# A nanobody against a helical face of corrinoid adenosyltransferase

The target, a corrinoid adenosyltransferase from candidate-phyla bacteria (possibly a single domain of it): MTSIVTKTGDAGMTGIIGGKRLSKTNPCFHACGTVDELNALIGVTLAEEHVPLHIREQLECTQHLLFQIGADLATPLESGFTLERMRPSQIEIVEEWICTLEESLPPITYFILPSGSRPGALLHQARTICRRAERWVVAFSQEENINKYIQIYLNRFSDYLFLAARKVNMENTALEMRALFSSS

The starting binder, a nanobody of 124 residues: QVQLVESGGGLVQAGGSLRLSCAASGRTDIIRNAGWFRQAPGKEREFVAAIRWLSGKTYYADSVKGRFTISRDNAKNTVYLQMNSLKPEDTAVYYCAAAGTLKNPLRLSNYGYWGQGTQVTVSS

Numbering runs sequentially along each chain and follows no antibody scheme. All structures here are computed models, and all binding outcomes are predictions drawn from them rather than measurements.

The site is helical and strongly acidic. One stretch of the target presents Glu92, Glu95, Glu96, Glu102 and Glu103, interspersed with the nonpolar Ile91, Ile98 and Cys99. Beside it lie the target's Ile152, Arg156 and Asp159. The starting nanobody meets the Ile91 end of the stretch with its CDR2 loop and the Glu103 end with CDR3, while CDR1 reaches toward Arg156 and Asp159. Each round makes one mutation in the best design so far.

## CDR2 and CDR3 along the acidic stretch

In round 1, the binder with Lys57→Thr is predicted to bind far less avidly than the starting design. Lys57, in CDR2, lies against the target's Glu92 and forms a salt bridge with its Glu96. Threonine is short and neutral, so the loss of that charge pair is a likely cause, although the variant cannot be placed reliably enough to read its contacts.

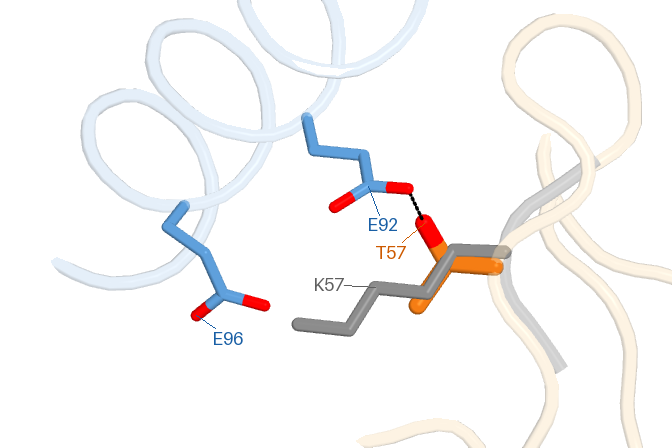
Lys57→Thr, with the old side chain in gray, the new one in orange and the target's Glu92 and Glu96 in blue. These views use one predicted model apiece and draw its polar contacts as dashes; the description keeps to bonds found in a majority of the models.

For the Leu102→Met variant of round 2, the modelled interface binds better, and this becomes the best design so far. Leu102, in CDR3, rests against the target's Glu95 and Ile98 and makes a backbone hydrogen bond with its Glu102. Methionine keeps all of this and also reaches the target's Cys99. Its longer, unbranched side chain probably follows this small nonpolar patch more closely.

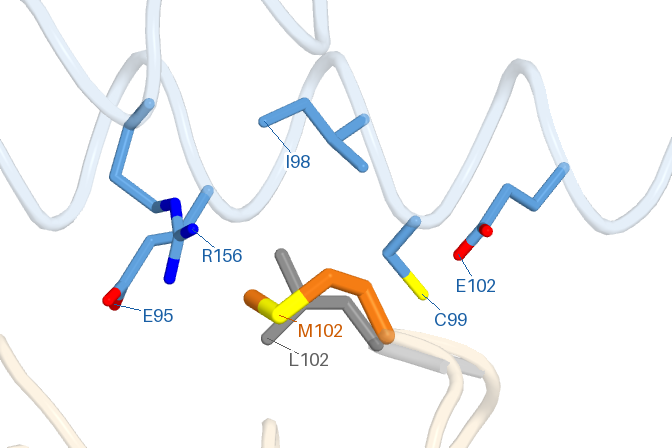
Leu102→Met among the target's Glu95, Ile98, Cys99, Glu102 and Arg156.

Round 3 brings Met102→Tyr, which seems to hurt predicted binding. Tyrosine retains methionine's contacts and adds both packing and a hydrogen bond with the target's Arg156. The contacts therefore do not explain the loss, though a rigid ring may be harder to accommodate. Methionine stays.

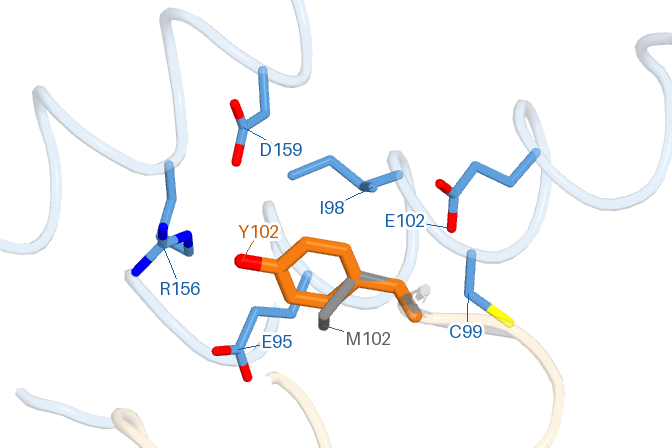
Met102→Tyr with the target's Glu95, Ile98, Cys99, Glu102, Arg156 and Asp159.

With Ser55→Asn in round 4, the binder is expected to hold the target far less tightly than the best design so far. Ser55, in CDR2, sits against the target's Ile91 and engages its Glu95 through side-chain and backbone hydrogen bonding. No dependable binding geometry emerges for the variant. Asparagine can also form hydrogen bonds, but it may be too large for the space that serine occupies.

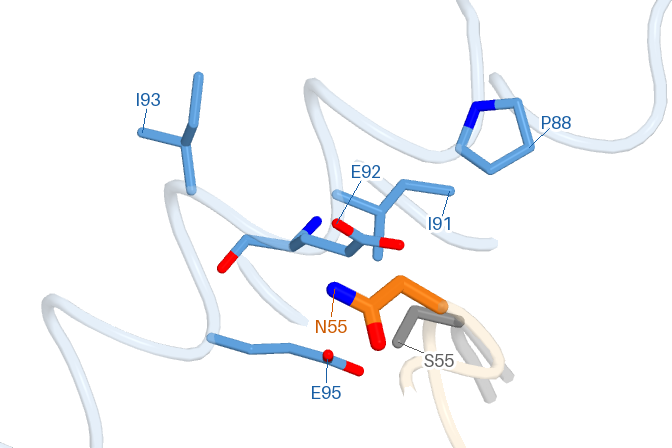
Ser55→Asn, with the variant laid onto the earlier design's pose, near the target's Ile91, Glu92 and Glu95.

## CDR1 and the edge of CDR3

In round 5, the interface of the Arg32→Tyr variant is computed to bind better, and the mutation is carried forward alongside Met102. Arg32, in CDR1, forms a salt bridge with the target's Asp159 but also brings a positive charge close to its Arg156. Tyrosine hydrogen-bonds to Asp159 and lies against Arg156, plausibly replacing repulsion with the favorable meeting of an aromatic ring and an arginine. The binder's Ser55 also gains contact with the target's Glu92.

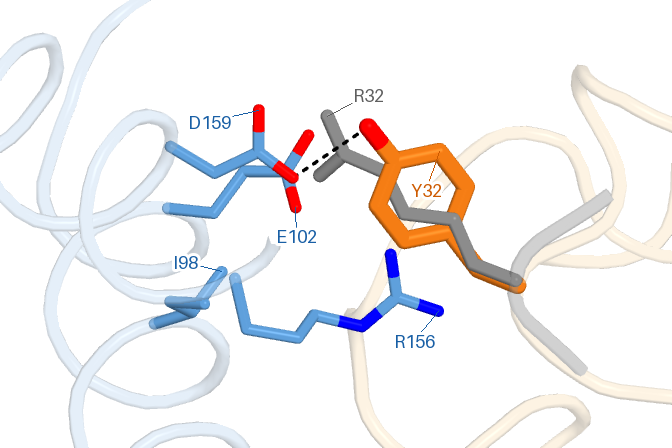
Arg32→Tyr beside the target's Ile98, Glu102, Arg156 and Asp159.

Arg107→Met, in round 6, appears to weaken binding in the model and is not kept. Arg107, in CDR3, only grazes the target's Glu103, and methionine makes no lasting contact at all. Because electrostatic attraction acts at a distance, a positive charge near this acidic surface may contribute even without a salt bridge.

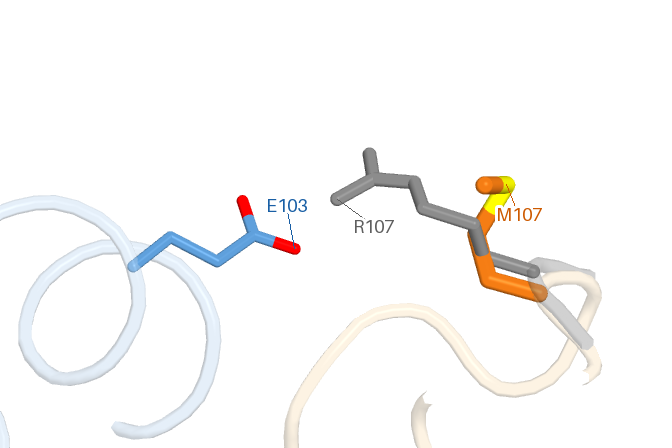
Arg107→Met near the target's Glu103.

## The tip of CDR2

The round 7 binder, with Ser55→Lys, is predicted to bind far less avidly than the best design so far. Serine touches the target's Ile91 and Glu92 and hydrogen-bonds to its Glu95, whereas lysine keeps only the contact with Glu92.

The whole nanobody also shifts. Its Arg52 no longer lies against the target's Glu95, and its Leu54 leaves the target's Ile152 and Arg156. In the new position, binder Arg27 forms a salt bridge with target Glu134, while binder Asp29 hydrogen-bonds to target Gln151 but approaches the like charge of Glu134. As with asparagine, size is the likely difficulty, even though lysine's charge complements the surface.

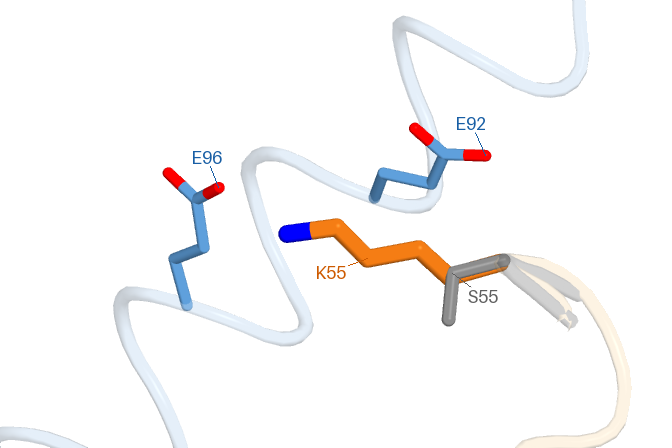
Ser55→Lys, with the old binder laid onto the new pose, near the target's Glu92 and Glu96.

For Leu54→Tyr in round 8, the computed interface binds far worse. Leu54 nestles against the target's Ile152 and Arg156, a suitable setting for an aliphatic side chain. The tyrosine variant has no trustworthy placement on the target, so crowding by the larger, more polar ring can only be inferred.

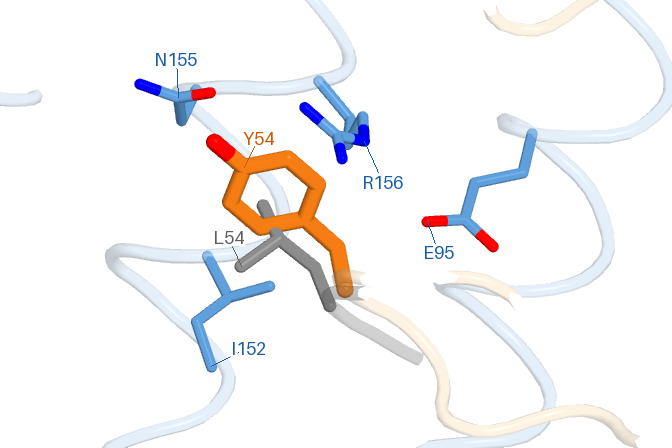
Leu54→Tyr, with the variant laid onto the earlier design's pose, among the target's Glu95, Ile152, Asn155 and Arg156.

Round 9 tries Leu54→Val, which seems to reduce predicted affinity. The shorter valine still touches the target's Arg156 but no longer reaches its Ile152, and the binder's Tyr32 loses its hydrogen bond to the target's Asp159. Taken with the tyrosine result, this suggests a space fitted to the size and shape of leucine, which is retained.

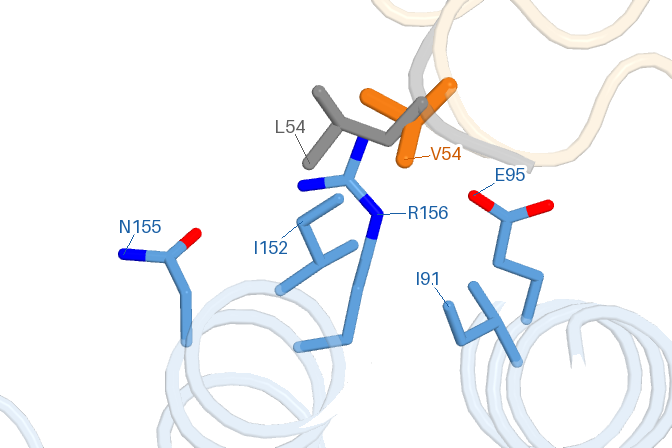
Leu54→Val with the target's Ile91, Glu95, Ile152, Asn155 and Arg156.

## Side chains facing the glutamates

In round 10, the binder with Thr101→Glu is expected to bind far less avidly than the best design so far. Thr101, in CDR3, makes only glancing contact with the target's Glu102. Glutamate puts a negative charge beside that carboxylate, and the backbone hydrogen bond between binder Met102 and target Glu102 disappears. Repulsion at a marginal position can apparently disturb a more central neighbor.

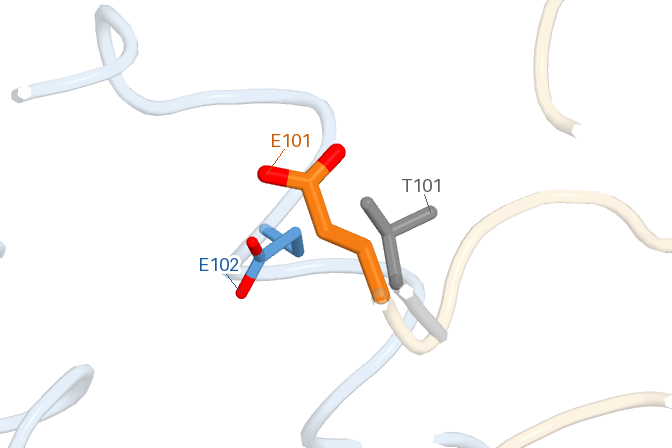
Thr101→Glu beside the target's Glu102.

With Arg52→Lys in round 11, the modelled interface binds far worse. Arg52, in CDR2, lies along the target's Glu95 and forms a salt bridge with its Glu96. Lysine preserves the charge, yet the variant settles into no convincing complex. The position probably depends on the reach of arginine and its flat guanidinium group, which is well shaped to pair with a carboxylate.

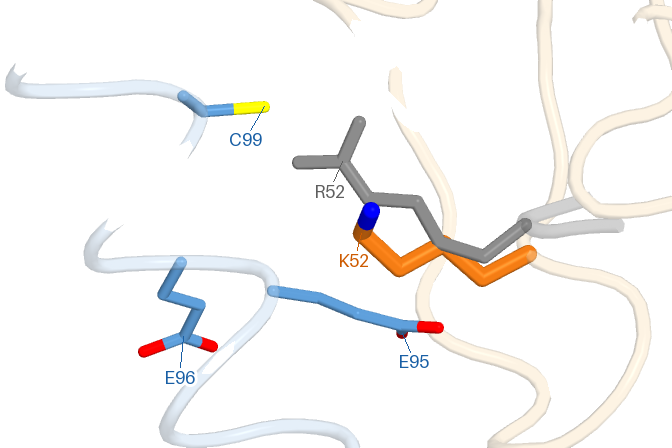
Arg52→Lys with the target's Glu95, Glu96 and Cys99.

Tyr59→Phe, in round 12, seems to matter little for predicted binding, and the best design so far keeps tyrosine. Removing the hydroxyl from this CDR2 residue removes its hydrogen bond to the target's Glu96, leaving a ring with no persistent target contact. The binder's Ser55 also parts from the target's Glu92. The hydrogen bond may be dispensable because the binder's Arg52 and Lys57 already engage Glu96.

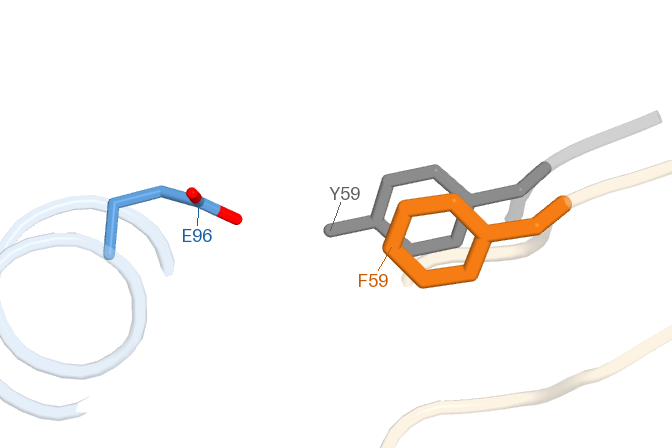
Tyr59→Phe near the target's Glu96.

In round 13, the binder with Lys103→Ile is predicted to grip the target far more weakly than the best design so far. Lys103, in CDR3, lies against the target's Glu102 and Glu103, where a flexible, positive side chain is a natural partner. Isoleucine is branched and nonpolar, and presumably suits them poorly. Its own contacts are unknown, since the variant's position on the target is uncertain.

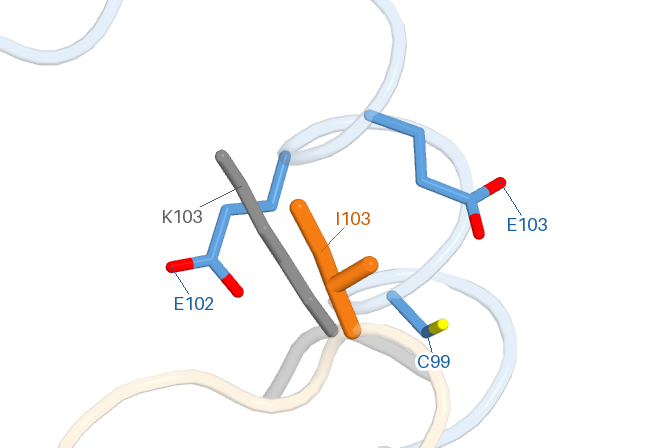
Lys103→Ile with the target's Cys99, Glu102 and Glu103.

Round 14 repeats Lys57→Thr, now in a binder carrying Tyr32 and Met102, and the interface is computed to bind worse. This time the contacts can be read. Threonine stays against the target's Glu92 and hydrogen-bonds to it, but the salt bridge to the target's Glu96 is gone, as is the contact between binder Ser55 and Glu92. A neutral hydrogen bond seems an inadequate substitute for the charge pair.

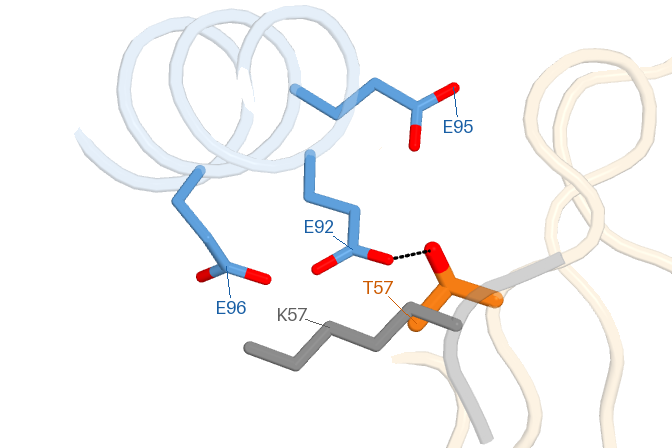
Lys57→Thr beside the target's Glu92, Glu95 and Glu96.

Lys57→Pro, in round 15, appears to damage predicted binding severely. Proline also touches the target's Glu92 while giving up the salt bridge to its Glu96. The binder's Thr101 gains a hydrogen bond to the target's Glu102, and its Lys103 gains a backbone hydrogen bond to the same residue, but these do not compensate. Beyond removing the charge, proline restricts the backbone and may strain CDR2. Lysine remains.

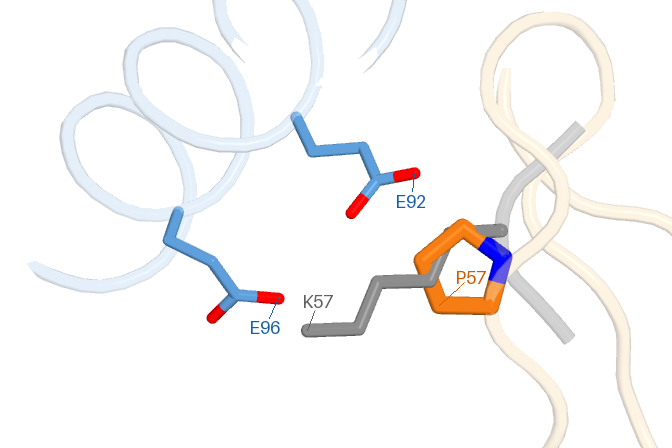
Lys57→Pro with the target's Glu92 and Glu96.

## CDR3 at the nonpolar patch

In round 16, the binder with Met102→His is expected to bind far less avidly than the best design so far. In that design, methionine touches the target's Glu95, Ile98 and Cys99, and now its Arg156 as well. Histidine keeps Ile98 and the backbone hydrogen bond to the target's Glu102, but exchanges the other contacts for one with the target's Asp159. Binder Lys103 gains a backbone hydrogen bond to target Glu102, while binder Ser55 loses touch with target Glu92. As with tyrosine, a rigid, polar ring seems to suit this patch less well than a pliable, nonpolar chain.

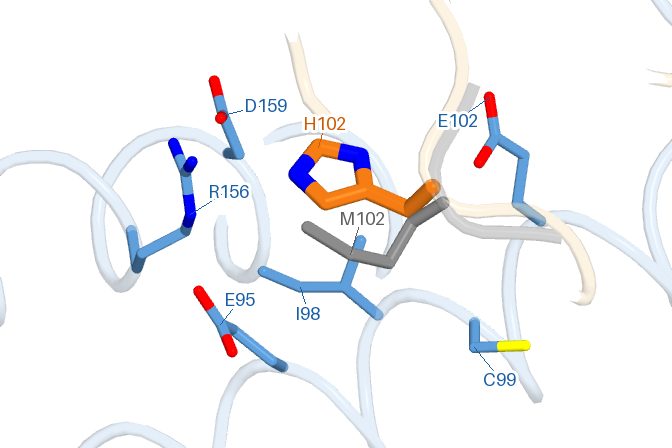
Met102→His among the target's Glu95, Ile98, Cys99, Glu102, Arg156 and Asp159.

## The interface as a whole

The best design overall carries Arg32→Tyr and Leu102→Met. It is predicted to bind far better than the starting nanobody, with moderate confidence in the modelled interface.

Its sequence: QVQLVESGGGLVQAGGSLRLSCAASGRTDIIYNAGWFRQAPGKEREFVAAIRWLSGKTYYADSVKGRFTISRDNAKNTVYLQMNSLKPEDTAVYYCAAAGTMKNPLRLSNYGYWGQGTQVTVSS

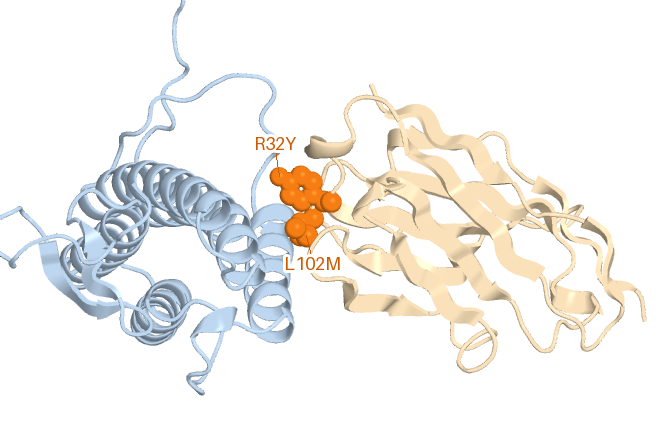
The whole final complex, with the target in pale blue, the binder in pale orange and the changed side chains, Tyr32 and Met102, as orange spheres.

The predictions favor a binder that meets the target's glutamates with positive side chains: arginine specifically at position 52, lysine at 57 and 103, and an outlying arginine at 107. Beside the target's own Arg156, they prefer tyrosine to arginine at binder position 32. They also favor a close steric fit, with flexible methionine at 102, medium-sized leucine at 54 and small, hydrogen-bonding serine at 55. The hydroxyl of the binder's Tyr59 appears optional.

The changes to avoid, on these predictions, are removing the binder's positive charges opposite the glutamates, placing an acid at 101 or proline at 57, enlarging the side chain at 55, enlarging or shortening it at 54, and putting a polar ring at 102.